# Shaping a Minibinder for a Bacillota BON Domain-Containing Protein

Target sequence: MTRGNDKQPETARPGTRTGGTRGYDATTRAVQAALEDDEGMRPYGINVEARGGKVRIWGIVDTLSEKNRAEEIARSIPGVVEVENDITISTDGEISDSGVEFEAREELAAEPGVDLRDVGAYSGGGIVILKGEVETEAEKQAAIRAASKARGVREVVTQLRVKKDKDTKS

Starting 77-residue binder: GKLSEFTHKGYRIEVFRVDPDLFEGEAYDEKGFLQFLFAVYVEENREFKKEDIEIFKEKLEEMMRLRRAYNRRHGRR

Computed backbone of the complex, before any changes:
Amino acid sequence: MTRGNDKQPETARPGTRTGGTRGYDATTRAVQAALEDDEGMRPYGINVEARGGKVRIWGIVDTLSEKNRAEEIARSIPGVVEVENDITISTDGEISDSGVEFEAREELAAEPGVDLRDVGAYSGGGIVILKGEVETEAEKQAAIRAASKARGVREVVTQLRVKKDKDTKS
Amino acid sequence: GKLSEFTHKGYRIEVFRVDPDLFEGEAYDEKGFLQFLFAVYVEENREFKKEDIEIFKEKLEEMMRLRRAYNRRHGRR
């Protein structure tokens, strides 16, 4: 992690280090290291701060899938019990709802086990709504993951229903 | 359901109403594979009109541009 350290004094106070040490702790360092070890996350330089098992992460990534991955990594670190995910998804420049819908559909088409005739994707303001009926819960989750990879998607809302109910209808 | 069918730029486009305020175009290539699906939002319960075909043609061309951009980002796939 590098920052143009051109200025002082960023506040290192001489003398009084408090024992209250707070701010940076081993959990912060462990989460930071894990994010830097992940090839997909390293370029983004995600910021981390942890206090007592609560971790905050923030920065800018390109996709919802990447935002979700950063959180997954943070949650995997021993001692983490809560993650506040303040990562922003960049939509550099304008991307229309048509563009988001196109991107989501391309990701759905590439996802194994998703039938495009069963799943529609519709966008309003970066929120993609998935509609249709799918054969299994696994297909439903695959569709959600696929849509999360699309450029411009900030949230996926599913209205997919699974055709094969286990009982007479739930 | 199919409200219209026409060709443009080598695709066969079928038009459907999927919600009171939403038409959907499905564009099939020469081999019959679905290549684009796109939404055209309209006032609730607006009837489809023949002149609306031009809107769908323009939308198809937008989808084609979006695919070229997508392919460039993903190494031409």

The target site centres on a helical stretch bearing Ser98, Gly99, Glu101, Phe102, Glu103, Arg105, Glu106 and Glu107. Strands contribute Tyr122, Ser123 and Lys131, and loops add Leu116, Arg117 and Arg151.

All structures and outcomes here are computed predictions, plausible but unverified by measurement. Each variant makes swaps in the template, the best binder so far.

## Variant 1

Problem: Binder Glu24 hydrogen-bonds to target Tyr122, Glu62 grazes target Ser96 and Ser98, and Arg67 meets target Phe102 and Glu106. Does the E24N, E62Q, R67E variant bind more tightly than the template?

Solution: No, less tightly, by prediction, and no reliable pose emerges. R67E may replace a salt bridge with repulsion, though its effect is not isolated.

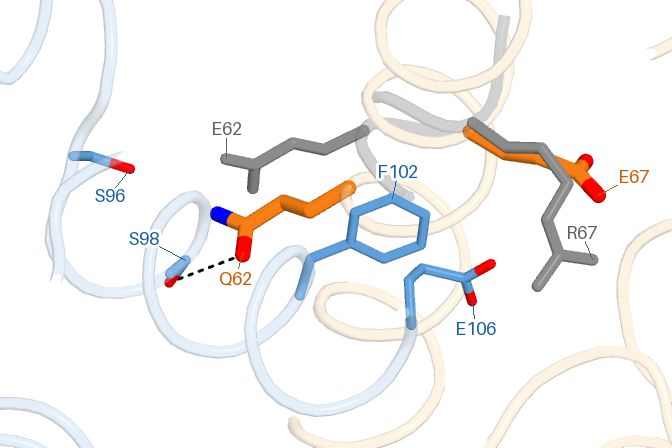
R67E and E62Q near target Ser96, Ser98, Phe102 and Glu106, with old side chains gray, new ones orange and target residues blue. In every panel, a dashed line is a polar contact in that particular model; the description keeps to bonds found in a majority of the models.

## Variant 2

Problem: Binder Asp19 salt-bridges to target Lys131, Leu22 rests on target Tyr122, and Leu66 covers target Gly99 and Phe102. In what direction, if any, would D19N, L22F and L66I move binding?

Solution: Downward, the prediction says. Placement is uncertain, but the lost charge or either reshaped hydrophobic side chain could contribute.

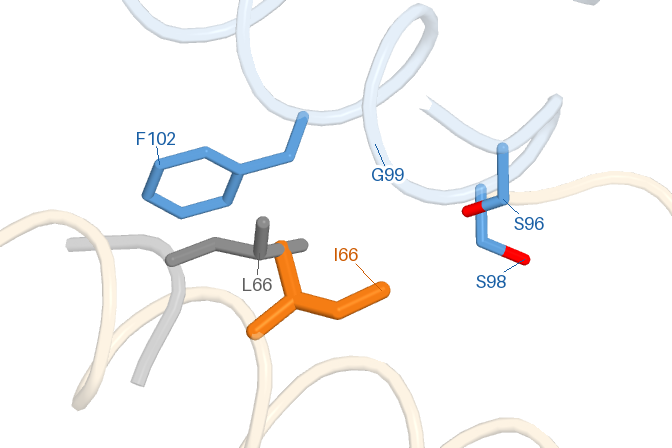
L66I near target Ser96, Ser98, Gly99 and Phe102.

## Variant 3

Problem: Arg73, on the binder's helix, salt-bridges to target Glu103 and lies against the like-charged target Arg151. Is it true that R73K would leave binding unaffected?

Solution: No, predicted binding drops, with no dependable pose. Lysine keeps the charge, so arginine's reach or flat guanidinium group probably matters.

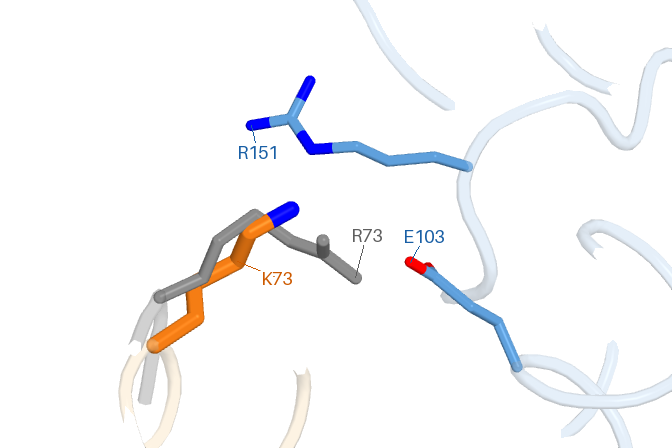
R73K near target Glu103 and Arg151.

## Variant 4

Problem: Binder Ala39 brushes target Glu101, Glu62 skims target Ser96 and Ser98, and Leu66 covers target Gly99 and Phe102. Would A39H, E62D and L66A be worth keeping?

Solution: No, computed binding declines and the docking is unclear. Histidine may crowd the interface, or alanine may leave target Phe102 underpacked.

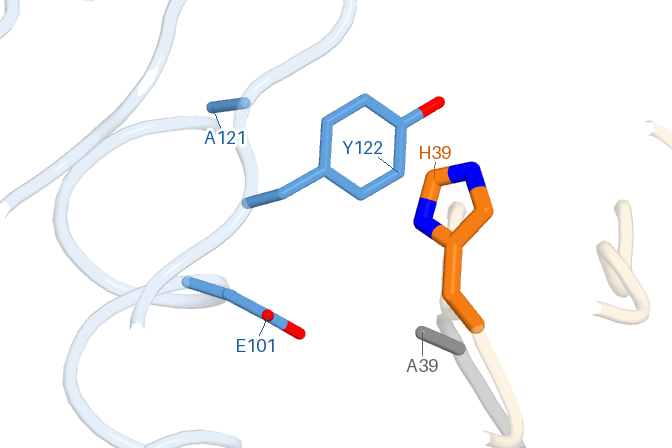
A39H, overlaid on the template's pose, near target Glu101, Ala121 and Tyr122.

## Variant 5

Problem: Binder Asp19 pairs with target Lys131, Leu37 leans on target Arg105, and Leu66 contacts target Gly99 and Phe102. Does the D19E, L37Y, L66M variant bind more tightly than the template?

Solution: No, it is modelled to bind less tightly. The longer side chains may fit poorly, but there is no trustworthy pose to check.

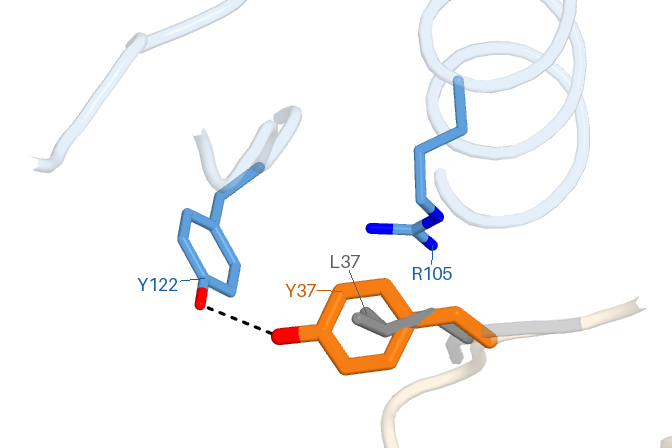
L37Y near target Arg105 and Tyr122.

## Variant 6

Problem: Binder Phe36 and Tyr70 touch target Phe102, Tyr70 also reaches target Glu106 and Glu107, and Arg73 pairs with target Glu103. Which way, if any, would F36I, Y70H and R73N move binding?

Solution: Downward in the model, which cannot place the binder confidently. Less aromatic surface and a missing positive charge are both plausible causes.

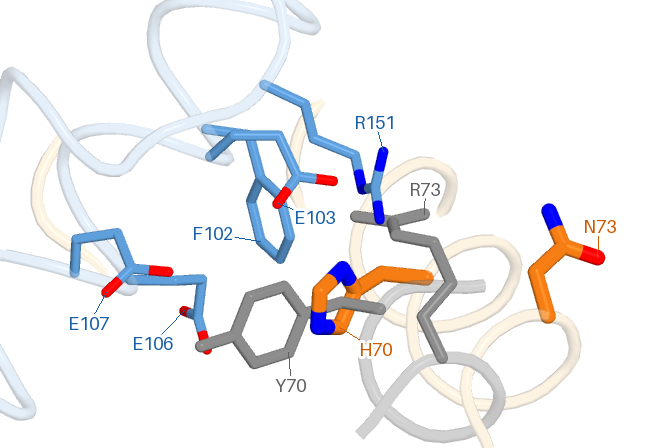
Y70H and R73N near target Phe102, Glu103, Glu106, Glu107 and Arg151.

## Variant 7

Problem: Leu37, on the binder's fourth strand, presses against target Arg105. Is it true that L37S would leave binding unaffected?

Solution: No, predicted binding rises sharply. Ser37 hydrogen-bonds to target Arg105 through both backbone and side chain, and binder Glu24 gains a salt bridge to that arginine. Removing leucine's bulk probably lets these polar partners meet. This variant becomes the template.

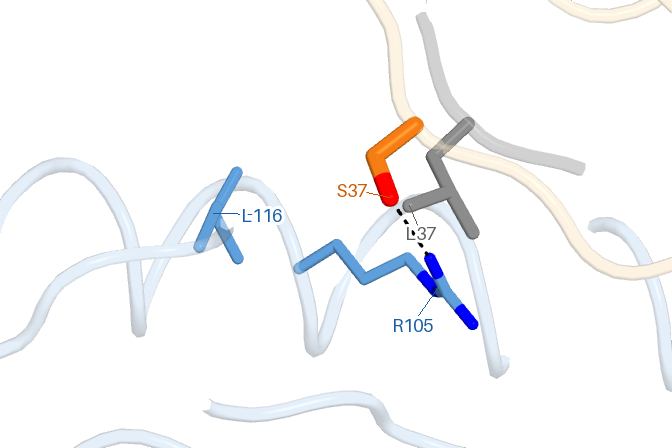
L37S near target Arg105 and Leu116.

## Variant 8

Problem: In this template, Glu62 on the binder's helix hydrogen-bonds to target Ser98. Would E62V be worth keeping?

Solution: No, computed binding declines steeply, leaving no convincing pose. Valine's side chain cannot hydrogen-bond and suits helices poorly, and either shortcoming could matter.

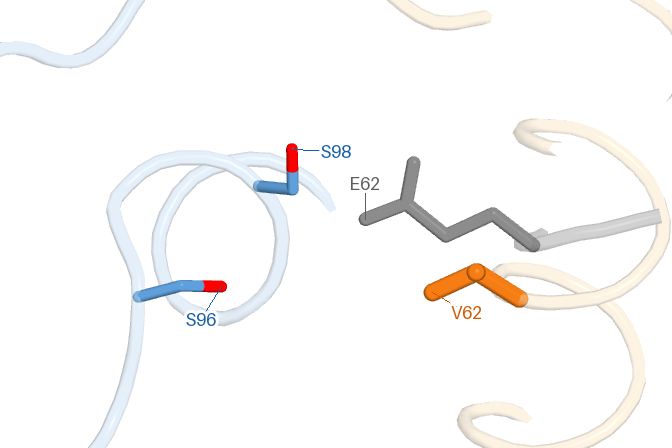
E62V near target Ser96 and Ser98.

## Variant 9

Problem: Binder Arg67 lies on target Phe102 and salt-bridges to target Glu106. Does the R67Y variant bind more tightly than the template?

Solution: No, far less tightly, as modelled, and its position is unresolved. Tyrosine offers packing surface but no positive charge, suggesting that the salt bridge matters.

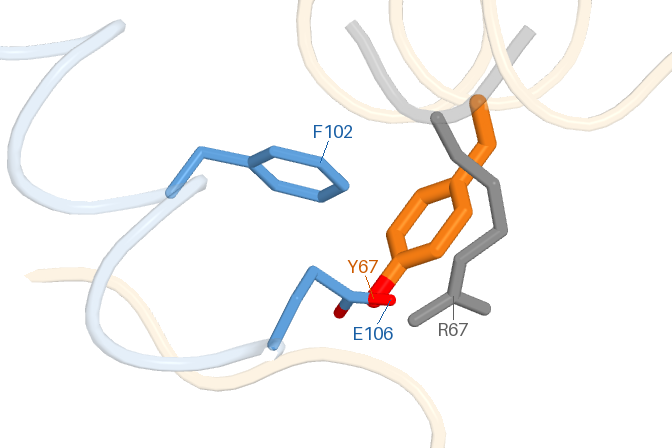
R67Y, overlaid on the template's pose, near target Phe102 and Glu106.

## Variant 10

Problem: Leu66, on the binder's helix, sits over target Gly99 and Phe102. In what direction, if any, would L66I alone move binding?

Solution: Far downward, by prediction. Ile66 keeps both contacts and adds target Ser98, but the salt bridges from binder Glu24 and Arg67 vanish, as does binder Tyr41's packing against target Glu101. Branching nearer the backbone may unsettle the wider fit.

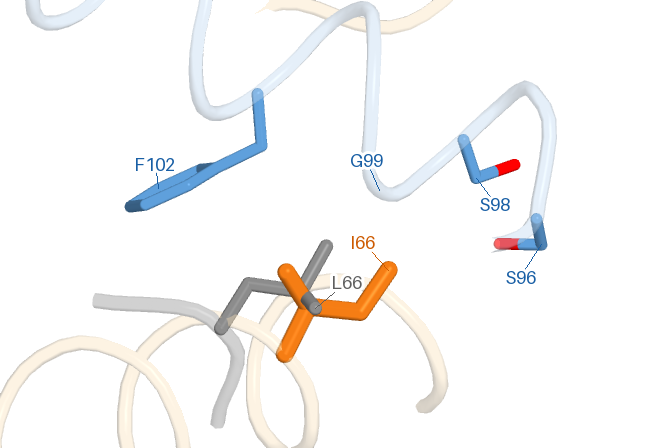
L66I beside target Ser96, Ser98, Gly99 and Phe102.

## Variant 11

Problem: Binder Glu24 links target Arg105 and Tyr122. Binder Glu26 and Leu34 graze target Arg117, and Leu34 also brushes target Leu116. Would E24Q, E26N and L34I leave binding unaffected?

Solution: No, modelled binding drops greatly and the binder shifts. Gln24 keeps the hydrogen bond to target Tyr122 but loses the Arg105 salt bridge, a likely contributor. Asn26 finds no lasting partner, while Ile34 settles against target Leu116.

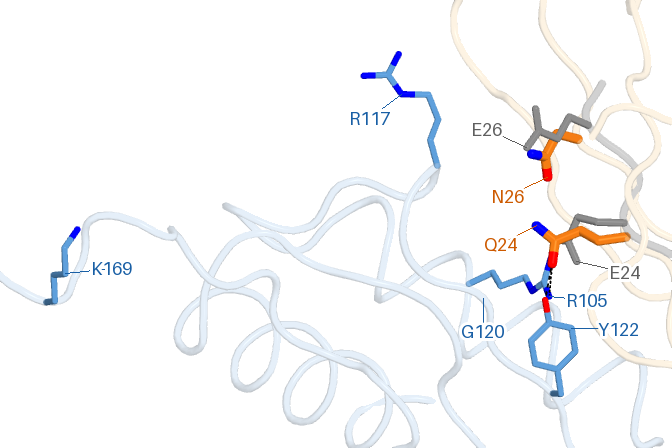
E24Q and E26N near target Arg105, Arg117, Gly120, Tyr122 and Lys169.

## Variant 12

Problem: On the binder's strands, Leu22 contacts target Tyr122, Glu26 skims target Arg117, and Ser37 hydrogen-bonds to target Arg105. Would L22I, E26F and S37A be worth keeping?

Solution: Yes, predicted binding improves, and all three enter the template. Ile22 still meets target Tyr122, Phe26 lies against target Arg117, and Ala37 keeps the backbone hydrogen bond while touching target Leu116. Binder Asp19 and Glu24 add packing against target Lys131 and Tyr122, respectively. Closer packing seems to outweigh the lost hydroxyl, though no single swap can be credited.

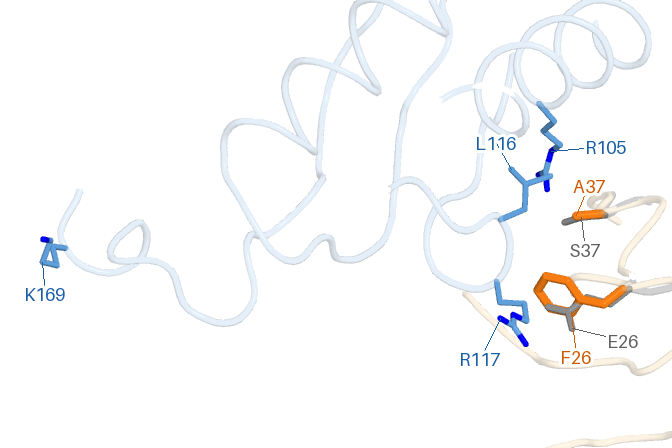
S37A and E26F near target Arg105, Leu116, Arg117 and Lys169.

## Variant 13

Problem: Binder Glu24 holds target Arg105 and Tyr122, Ala37 meets target Arg105 and Leu116, and Met63 touches target Phe102. Does the E24W, A37W, M63W variant bind more tightly than the template?

Solution: No, far less tightly in the model, with no credible docking. Three tryptophans probably overcrowd the interface, and Glu24's charge is gone too.

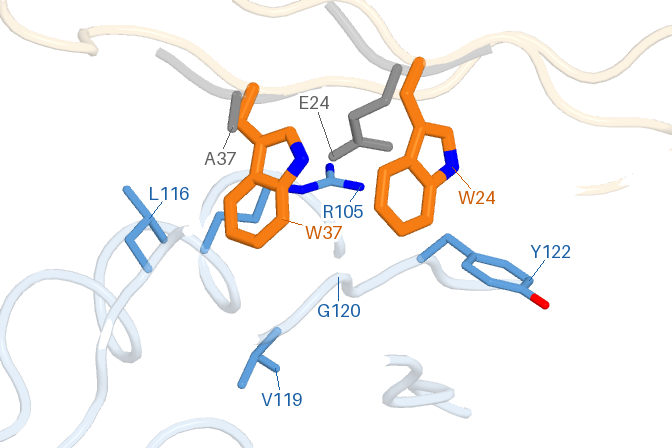
A37W and E24W near target Arg105, Leu116, Val119, Gly120 and Tyr122.

## Variant 14

Problem: Binder Ile22 rests on target Tyr122, Phe38 grazes target Arg105, and Arg67 engages target Phe102 and Glu106. Which way, if any, would I22E, F38W and R67K move binding?

Solution: Steeply downward, as computed. Lys67 keeps the salt bridge and Trp38 stays peripheral. However, binder Glu22 and Glu24 both let go of target Tyr122, and binder Tyr41 loses its hydrogen bond to target Glu101. Putting a charge at a hydrophobic contact is one possible cause.

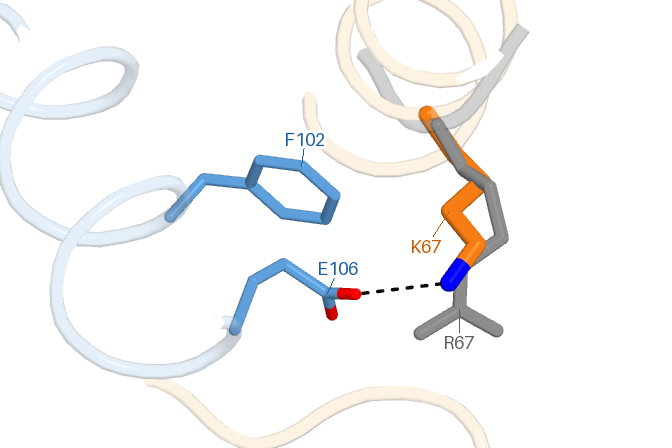
R67K near target Phe102 and Glu106.

## Variant 15

Problem: Binder Phe26 lies on target Arg117, Phe38 brushes target Arg105, and Ala39 abuts target Tyr122. Is it true that F26A, F38Q and A39D would leave binding unaffected?

Solution: No, predicted binding falls heavily and the pose becomes uncertain. Losing two rings may cost packing, and Asp39 may repel target Glu101.

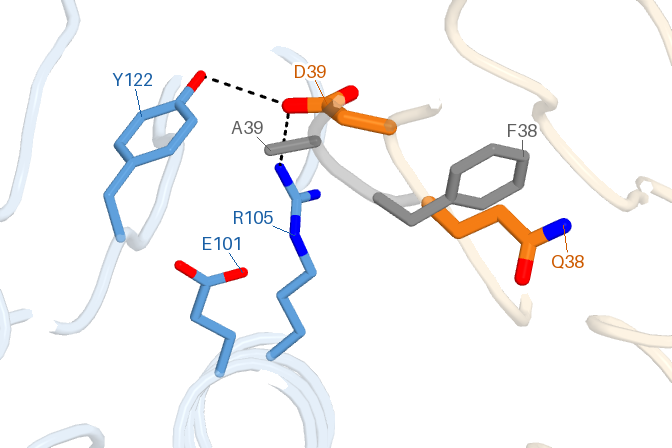
A39D and F38Q near target Glu101, Arg105 and Tyr122.

## Variant 16

Problem: Binder Phe26 contacts target Arg117, Ala37 meets target Arg105 and Leu116, and Tyr41 spans target Glu101 and Tyr122. Would F26Y, A37W and Y41R be worth keeping?

Solution: No, modelled binding declines sharply, even though Arg41 salt-bridges to target Glu101 and hydrogen-bonds to target Ser123's backbone. Tyr26 scarcely reaches target Arg117, and binder Tyr70 leaves target Glu103. Trp37 presses on target Arg105 and Gly120 without the backbone hydrogen bond, so its bulk may hold the strand away.

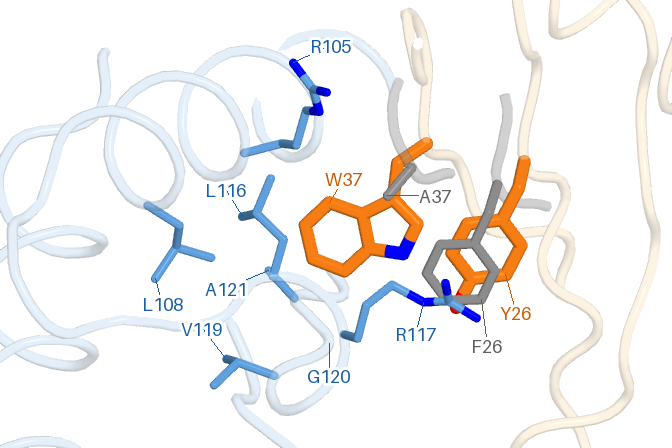
A37W and F26Y near target residues including Arg105, Leu116, Arg117 and Gly120.

## Variant 17

Problem: Binder Phe26 rests on target Arg117, Phe38 skims target Arg105, and Leu66 covers target Gly99 and Phe102. Does the F26W, F38W, L66T variant bind more tightly than the template?

Solution: No, far less tightly, by prediction. Trp26 retains its partner and Trp38 makes only glancing contact. Despite new packing elsewhere, Thr66 misses target Gly99, binder Phe36 leaves target Phe102, and binder Asp19 and Glu24 lose packing. Threonine branches like isoleucine and may disturb the fit similarly, though the tryptophans could contribute.

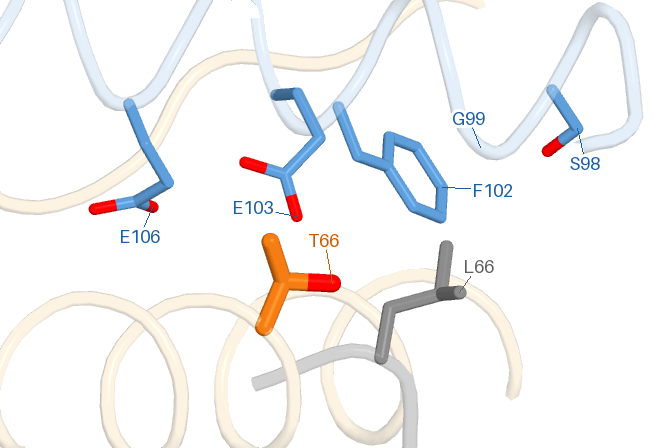
L66T near target Ser98, Gly99, Phe102, Glu103 and Glu106.

## What the target wants

Variant 12 is the best overall, with far stronger predicted binding than the start, from which it differs by L22I, E26F and L37A.

Final sequence: GKLSEFTHKGYRIEVFRVDPDIFEGFAYDEKGFLQFAFAVYVEENREFKKEDIEIFKEKLEEMMRLRRAYNRRHGRR

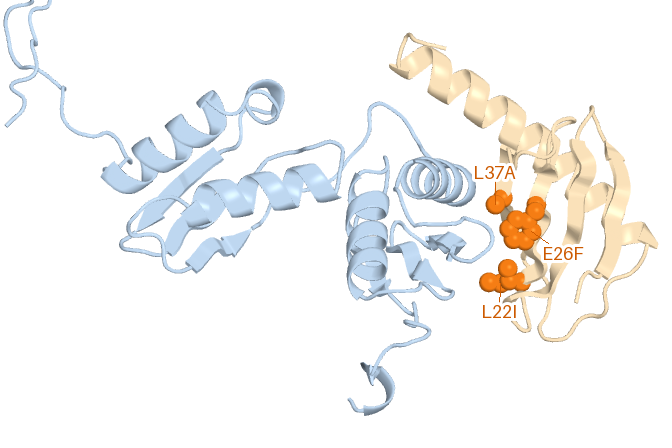
The final complex, with the target pale blue, the binder pale orange and side chains that differ from the start as orange spheres.

On the binder's strands, the predictions favor a small residue at 37, whose backbone can hydrogen-bond to target Arg105, and glutamate at 24 to pair with that arginine. Evidence from combined swaps also supports Ile22, Ala39 and Tyr41 around target Tyr122, Phe26 against target Arg117, and Asp19 opposite target Lys131.

Binder Phe36, Met63, Leu66 and Tyr70 give target Phe102 a hydrophobic surround. Single swaps along the binder's helix favor leucine at 66, glutamate at 62 for target Ser98, and arginines at 67 and 73 for target Glu106 and Glu103.

The predictions argue against bulk at binder position 37, branching near the backbone at 66, and giving up the charged side chains at 24, 62 and 67.